The surface this binder covers is a patch of helices and neighbouring loops on an M35 family metallo-endopeptidase from Stenotrophomonas. The binder is a small, largely helical protein of 92 residues.

Target sequence: MTFNETARYRSWFGEHGDPNIANPINDRIRKTISGVATRFALLKPPSCDCPEEMVADTIAWISTAVPYVVNYCPGFFDLPVGPHVPSGSRAATIYHEVTHFADAHALATTDLDEQFPSPEDARYVARTARDLASEHAYGYEYFADNHGNEN

Starting binder: LLSYLKNAKERKKEFSEALKKDLKELEKEDPELAKEVKRLADKVLKAKNRKEAAKIGLKIIKKAENDFDALARLIPSLFIAIFQLPKGDEEF

Co-folded model of the target and the binder:
């Protein structure tokens, strides 16, 4: 096992012990960080391009056609910096968005069609559908925030 | 929206506080790794541009690669610290 079984892991990714679930999670976390670290040398300034139809409901967004560019909407700047905050953070939002890039993997995260966006929803997915939790961008976001303040 | 980047000095202060919280948790679990990560994190905060900050961030990732829970705790602070630094030739 490459990830310790912790209350934090169980909250956002479900029961530990299946390498077919845990290994992709480990790879996604490690390679997302490495991908961001190696690609920041090539990044243009952050984009504040926020389409008017997205302003009310979107914090940040990406397009897979423009890798490693995060676009910020006005609501992003109302978030606390993070981590260790209960309702989302700038740090965790950036992490959420960059997990959508599949640079080192065939699998990117999904938003599950925005059906499960809250911390409570992400915990529900982790309890009931571990395979979906392993792909759930909101689960990675709340894991990074340590929303439950767990170890 | 670009005003967020214009306040890089203030954002750097906020990131230092967030990083301190993550390092306190790491010290409880792996004090030797926390000491080395703190040293490298100070260099990230002093980096002159995002490329230099990202290179140091990669060193932190390599130091923590065998303690994945520690690495995962540091992800958001590293992203924000790196992302907040002004680009050298395009300062805001």
């Amino acid at each position: 096992m490459t990830f310790n079984e912790t209350a934090r892991y169980r909250s956002w990714f479900g029961e530990h012990g299946d390498p077919n679930i845990a290994n992709p999670i480990n790879d996604r976390i490690r390679k997302t960080i490495s991908g961001v670290a190696t690609r920041f040398a090539l990044l243009k300034p952050p984009s504040c391009d926020c389409p008017e139809e997205m302003v009310a409901d979107t914090i940040a967004w990406i397009s897979t056609a423009v890798p490693y560019v995060v676009n910020y909407c006005p609501g992003f700047f109302d978030l606390p910096v993070g981590p260790h905050v209960p309702s989302g953070s700038r740090a965790a939002t950036i992490y959420h968005e960059v997990t959508h890039f599949a640079d080192a993997h065939a699998l990117a995260t999904t938003d599950l069609d925005e059906q499960f966006p809250s911390p409570e929803d992400a915990r529900y997915v982790a309890r009931t559908a571990r395979d979906l939790a392993s792909e759930h961008a909101y689960g990675y976001e709340y894991f990074a925030d340590n929303h439950g303040n767990e170890n | 929206l670009l005003s967020y980047l214009k306040n890089a000095k203030e954002r750097k202060k906020e990131f230092s506080e967030a990083l301190k919280k993550d390092l306190k948790e790491l010290e409880k679990e792996d004090p030797e790794l926390a000491k080395e990560v703190k040293r490298l994190a100070d260099k990230v905060l002093k980096a002159k541009n995002r490329k230099e900050a990202a290179k140091i961030g990669l060193k932190i990732i390599k130091k923590a690669e065998n303690d994945f829970d520690a690495l995962a705790r540091l992800i958001p602070s590293l992203f924000i610290a790196i992302f907040q630094l002004p680009k050298g030739d395009e300062e805001f």

All structures and effects here are computational: a prediction, not an assay, decides each outcome. Every mutant is built on the running best and compared with it. At first that is the starting binder, which the prediction cannot place on the target with confidence.

The first mutant carries Asp69→Ile in the binder's fourth helix, where the aspartate has no assignable partner. Is it predicted to gain or lose affinity? It loses affinity and is set aside. The substitution trades a charge for a branched hydrocarbon, but with the placement still uncertain, no contact explains the loss.

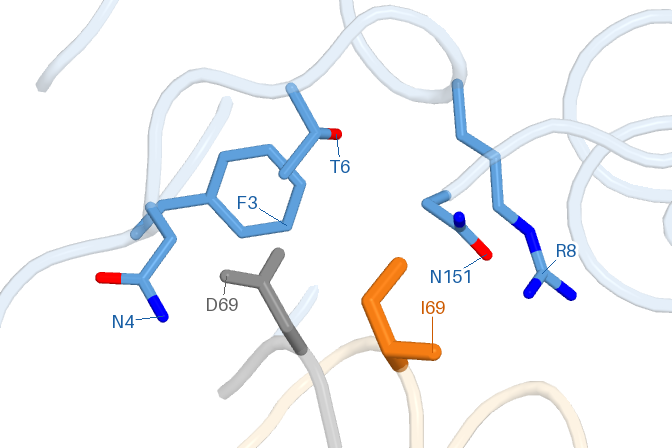
Asp69→Ile near the target's Phe3, Thr6 and Arg8, with the old side chain gray, the new one orange and target residues blue. Here and below, any dashes link polar atoms that lie close in one sampled model; the text counts only contacts that most of the models share.

Leu1, at the binder's N-terminus, also has no reliable contacts. Does Leu1→Tyr gain or lose predicted affinity against the running best? Neither; affinity is about the same. The aromatic ring does not settle the binder anywhere, and leucine stays.

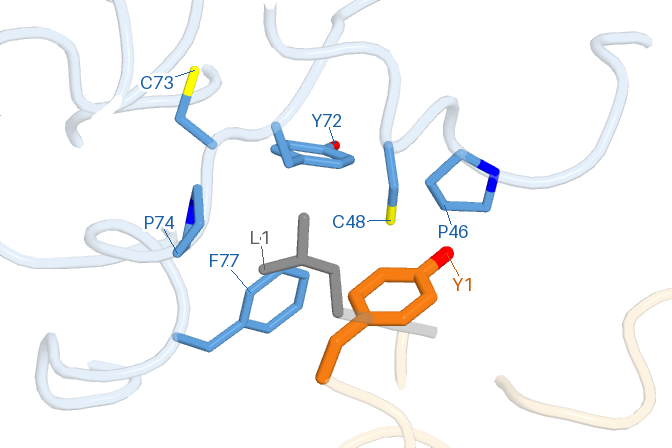
Leu1→Tyr near the target's Pro46, Cys48, Pro74 and Phe77.

Next, Asp69→Leu comes with Glu90→Asp in the fifth helix, changing two acidic residues whose partners are unknown. Does the pair strengthen the modelled hold on the target? No, binding gets weaker, with no dependable pose, and the pair is dropped. The result echoes that of isoleucine at position 69, though here either substitution could be responsible.

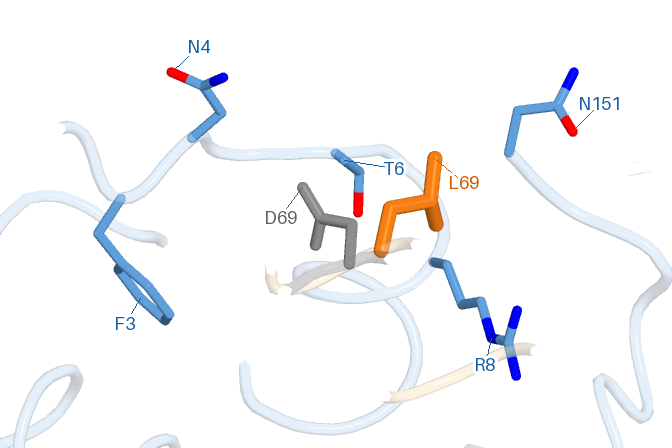
Asp69→Leu near the target's Phe3, Thr6 and Arg8.

Glu14→Ile makes the first helix more hydrophobic, while Ile75→Ala trims a side chain in the fourth. Neither old residue has an established contact. Would this mutant hurt the predicted grip? No, binding should hold steady. The binder remains unplaced, so we cannot tell whether the substitutions are harmless or cancel out. Neither is kept.

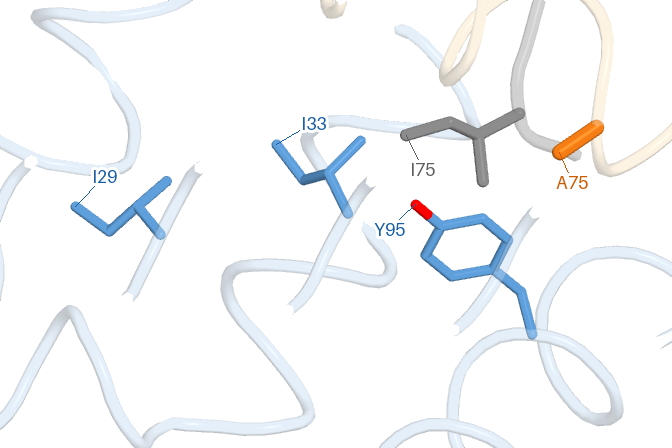
Ile75→Ala near the target's Ile29, Ile33 and Tyr95.

Glu14→Trp and Glu90→Leu replace two glutamates, both without known partners, with hydrophobic residues. What is the expected outcome? Probably diminished binding, so both glutamates stay. There is still no trustworthy interface from which to read a cause.

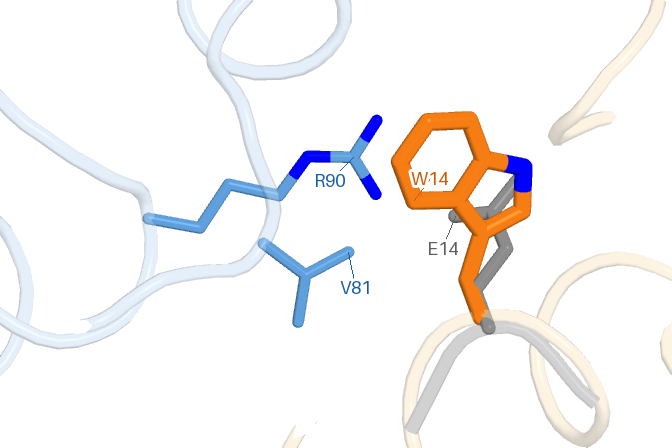
Glu14→Trp near the target's Val81 and Arg90, with the old binder laid onto the new pose.

Glu90→Arg reverses the charge at one of those unplaced binder positions. What does it do to predicted affinity? It leaves it roughly unchanged. The arginine finds no lasting partner on the target, which may be why its charge matters little, and it is not retained.

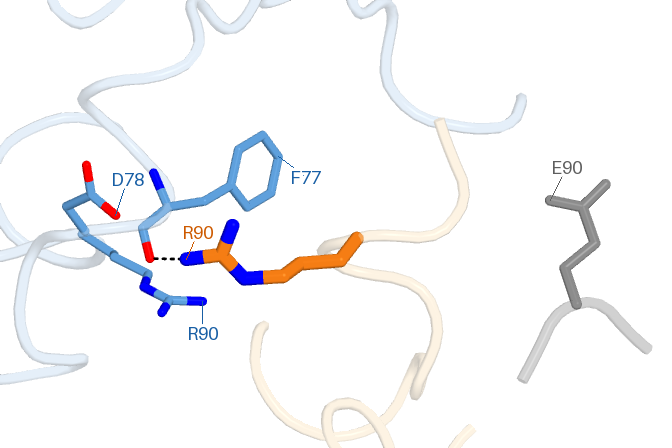
Glu90→Arg near the target's Phe77, Asp78 and Arg90, with the old binder laid onto the new pose.

Tyr4 lies in the binder's opening loop, with no contact we can trust. Does Tyr4→Trp gain or lose computed affinity? Neither; affinity is essentially unchanged. A larger ring leaves the pose unresolved, and tyrosine remains.

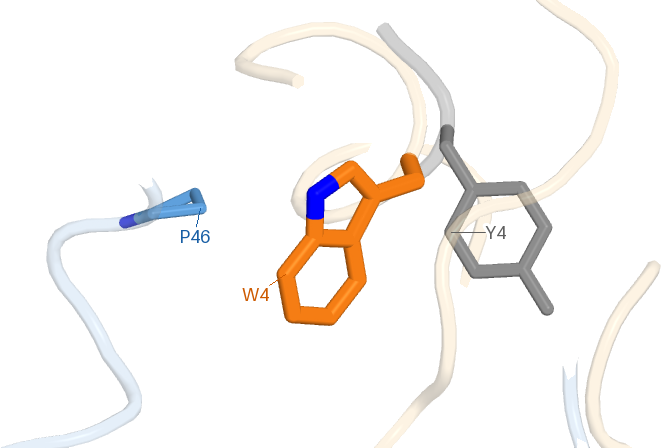
Tyr4→Trp near the target's Pro46, with the old binder laid onto the new pose.

Now Leu1→Ala shortens the first side chain and Phe83→Lys puts a charge in the fourth helix, both at positions with no defined partners so far. Compared with the running best, does predicted affinity rise or fall? It falls, and the mutant is discarded. Removing hydrophobic surface is a possible cause, but the pose stays uncertain and the two effects cannot be separated.

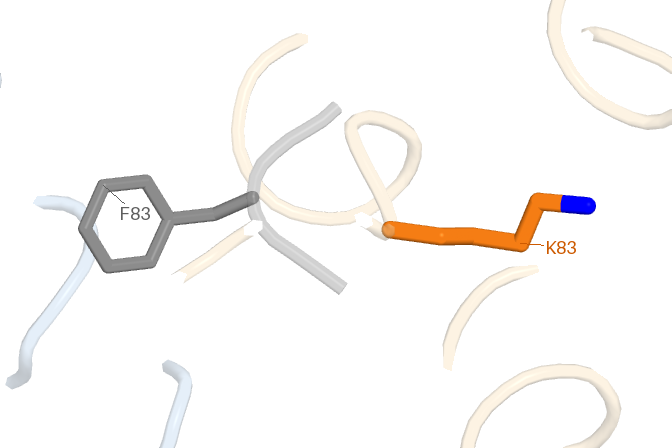
Phe83→Lys, with the old binder laid onto the new pose and no target residue close enough to draw.

Ala72→Ile adds bulk to the binder's fourth helix, where the alanine has no assigned contact. Does it strengthen the modelled hold? No, binding stays roughly where it was. No firm pose emerges, and the starting binder remains the running best.

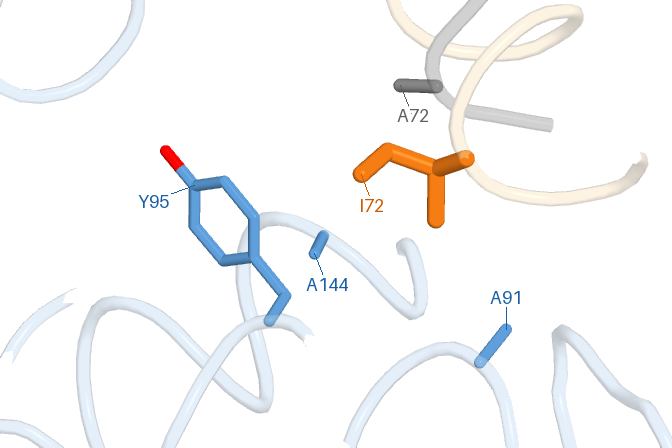
Ala72→Ile near the target's Ala91, Tyr95 and Ala144, with the old binder laid onto the new pose.

Phe15→Tyr adds a hydroxyl in the first helix, and Phe79→Leu replaces a ring in the fourth. Neither phenylalanine has known partners. Would the pair hurt the predicted grip? No, it would improve it, and this mutant becomes the running best.

The binder now has a defined position. Its Tyr15 rests against the target's loop residue Val81, and its Leu79 meets the target's Thr32, Ile33 and Tyr95. A smaller, more flexible side chain may sit more easily between these target helices, although neither substitution can take the credit alone.

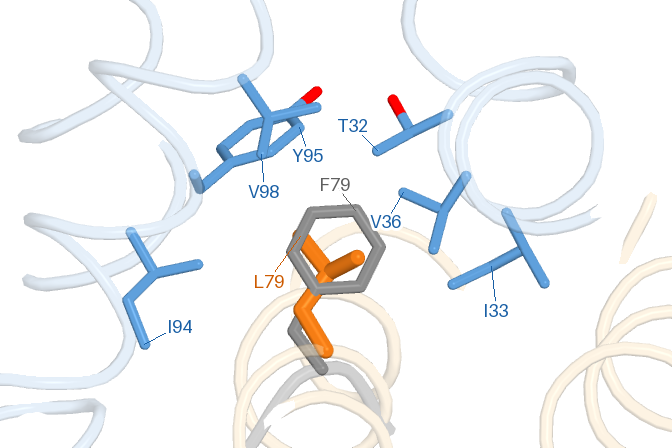
Phe79→Leu among the target's Thr32, Ile33, Val36, Ile94 and Tyr95.

In this pose, the binder's Leu1 touches the target's Phe77. What is the expected outcome of Leu1→Met? Probably unchanged binding, and leucine is kept. Methionine lies against the target's Pro46, Ser47 and Cys48, while the binder's Phe83 picks up the target's Leu43. Different contacts with no net benefit suggest that the terminus is not decisive.

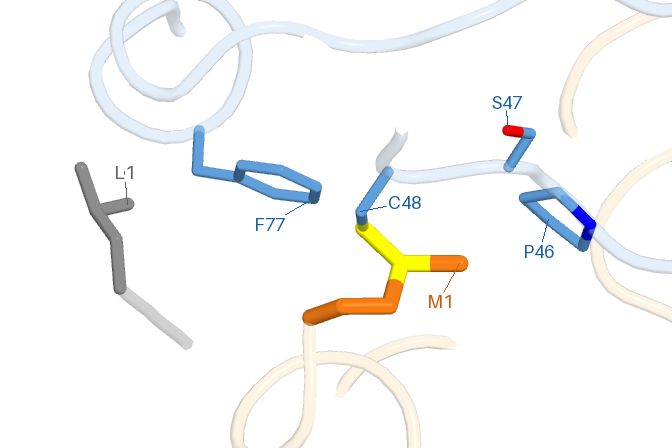
Leu1→Met near the target's Pro46, Ser47, Cys48 and Phe77, with the old binder laid onto the new pose.

Arg73→Ile and Phe83→Tyr both alter the binder's fourth helix. Arg73 sits close to the target's Arg8, another positive charge, and Phe83 nestles among the target's Val36, Val70, Ile94 and Val98. What does the pair do to predicted affinity? It raises it greatly, and both substitutions enter the running best.

Ile73 only grazes Arg8. Tyr83 keeps the old hydrophobic partners, adds the target's Leu43 and Tyr68, and hydrogen-bonds to the backbone of that Tyr68. Relief of charge repulsion and a polar anchor for the ring are both plausible contributors, but they arrive together.

The pose also shifts. The binder's Tyr15 and Ala18 now lean on the target's Pro83, and its Arg50 hydrogen-bonds to the backbone of the target's Phe40. The binder's Leu1, Glu14 and Asp22 leave the target's Phe77, Val81 and Pro83, respectively.

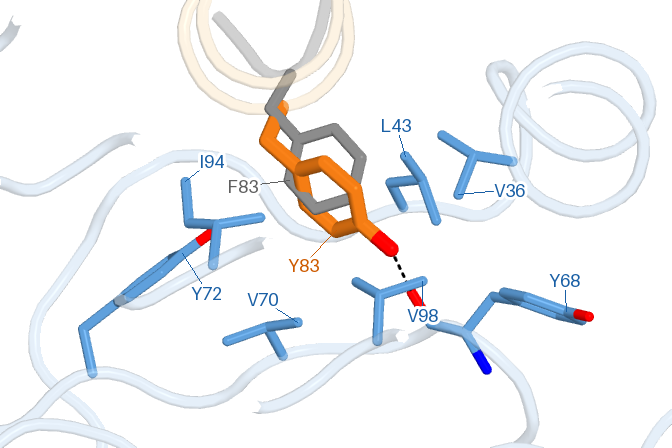
Phe83→Tyr among the target's Val36, Leu43, Tyr68, Val70, Ile94 and Val98.

The binder's Asp22, in the first helix, now forms a salt bridge with the target's Arg8 and a hydrogen bond to its Asn146. Does Asp22→Asn gain or lose predicted affinity? It loses affinity, so aspartate stays.

Asparagine still hydrogen-bonds to Arg8, but the salt bridge and the Asn146 bond are gone. Elsewhere, the binder's Asn66 gains a hydrogen bond to the target's Asn26, while those to the target's Arg30 and Tyr72 disappear. Because the two side chains are so alike in shape, the missing charge is the likely cause.

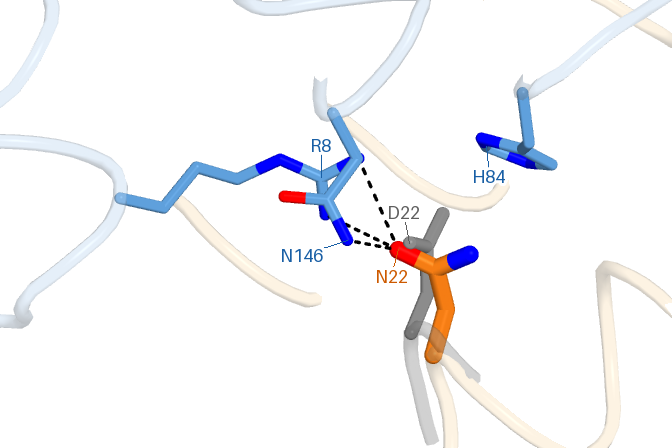
Asp22→Asn beside the target's Arg8, His84 and Asn146.

Consider Tyr15→Phe together with Tyr83→Gly. The binder's Tyr15 lies on the target's Gly82 and Pro83, while its Tyr83 fills the hydrophobic pocket around Val36, Leu43 and Ile94 and bonds to the target's backbone. Is computed affinity higher or lower than in the running best? It is lower, and both tyrosines stay.

Phe15 keeps only Pro83, and Gly83 makes no persistent contact. The binder shifts, and its Arg50 and Lys51 let go of the target's Phe40, despite some fresh packing elsewhere. Emptying the pocket with a residue that also tends to destabilize helices looks costly, though the lost hydroxyl at position 15 may contribute.

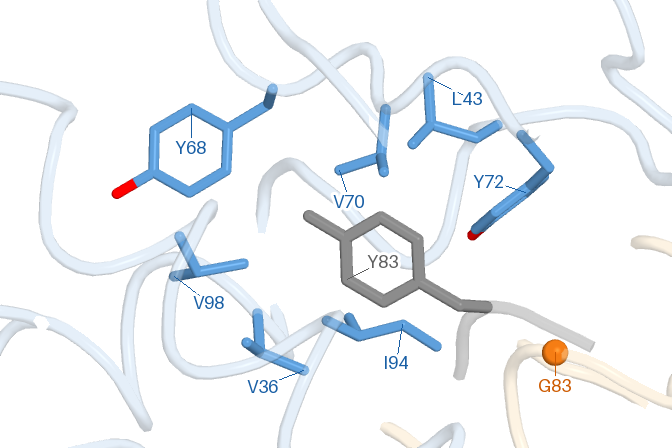
Tyr83→Gly at the target's Val36, Leu43, Tyr68, Val70, Ile94 and Val98.

The binder's Leu79 now sits against the target's Val36, Ile94 and Tyr95. Does Leu79→Trp strengthen the predicted hold? No, binding gets much weaker, and leucine is retained.

Tryptophan keeps Val36 and Ile94 but leaves Tyr95 for Leu43 and Val98, which already line the pocket used by the binder's Tyr83. The binder's Arg50 also loses its hydrogen bonds to the backbone of the target's Phe40 and Leu43. The ring is probably too bulky, a reading consistent with the earlier gain when leucine replaced phenylalanine as part of a pair.

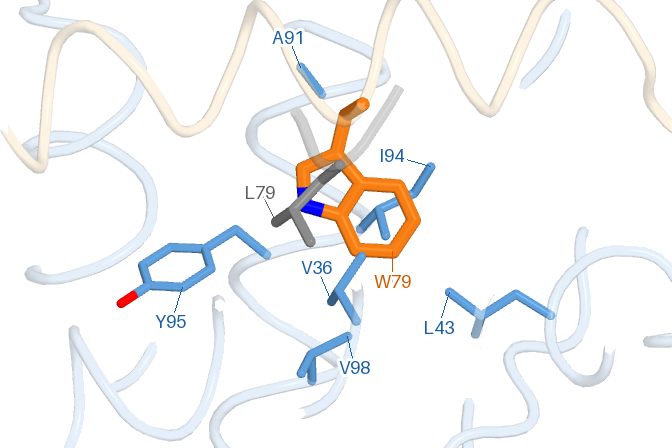
Leu79→Trp among the target's Val36, Leu43, Ile94, Tyr95 and Val98.

The binder's Phe68, early in the fourth helix, touches the target's Phe3, Tyr9, Ile25, Asn26, Ile29 and Phe143. Would Phe68→Ser hurt the predicted grip? No, it would improve it, and this mutant becomes the running best.

Serine stays against Phe3 and Phe143 and hydrogen-bonds to Asn26. Farther along, the binder's Gln84 and Leu85 reach the target's Pro45 and Pro46. There are apparent costs: the binder's Arg11 approaches the target's like-charged Arg90, its Ile80 leaves Arg90 and Ala91, and its Arg50 stops packing against the target's Leu43. A small polar residue may let the helix seat better than the ring does, so touching more residues need not mean fitting well.

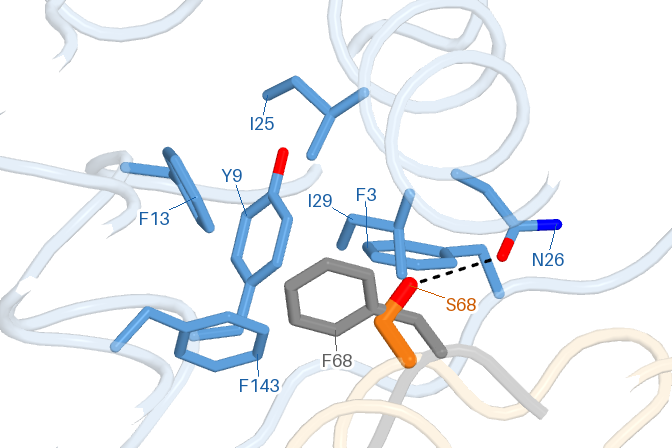
Phe68→Ser among the target's Phe3, Tyr9, Ile25, Asn26, Ile29 and Phe143.

This mutant is the best overall. It carries Phe15→Tyr, Phe68→Ser, Arg73→Ile, Phe79→Leu and Phe83→Tyr, has a confidently modelled interface, and is predicted to bind far better than the start.

Final binder: LLSYLKNAKERKKEYSEALKKDLKELEKEDPELAKEVKRLADKVLKAKNRKEAAKIGLKIIKKAENDSDALAILIPSLLIAIYQLPKGDEEF

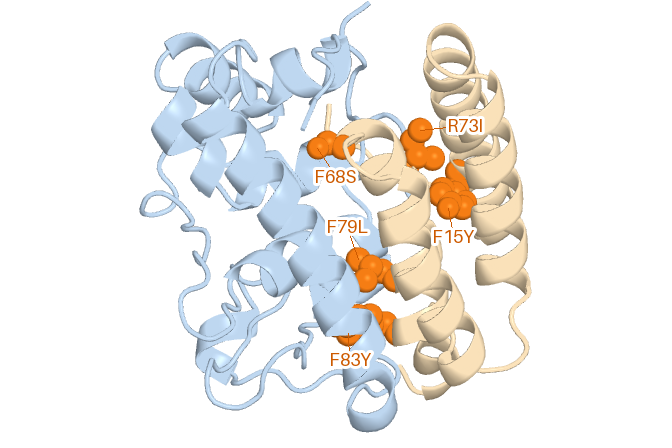
The final complex, with the target pale blue, the binder pale orange and side chains that differ from the start as orange spheres.

The predictions favor a binder whose fourth helix lays well-sized hydrophobic side chains along the target's Ile33, Val36, Ile94 and Tyr95. Binder position 79 suits leucine, and position 83 suits a tyrosine that fills the neighbouring pocket and bonds to the target's backbone. Position 68 does better with a small hydrogen-bonding residue facing the target's Asn26. On the flanks, the binder's Tyr15 covers the target's Gly82 and Pro83, and its Arg50 holds the backbone of Phe40 and Leu43.

Near the target's Arg8, the predictions favor a negative charge at binder position 22 and, less certainly, an uncharged residue at 73. They also favor keeping the binder's Asp69, which in the final model hydrogen-bonds to the target's Thr6 and lies against Arg8. They argue against tryptophan at 79, a neutral amide at 22 and hydrophobic replacements at 69, and, on the evidence of paired substitutions only, against glycine or lysine at 83.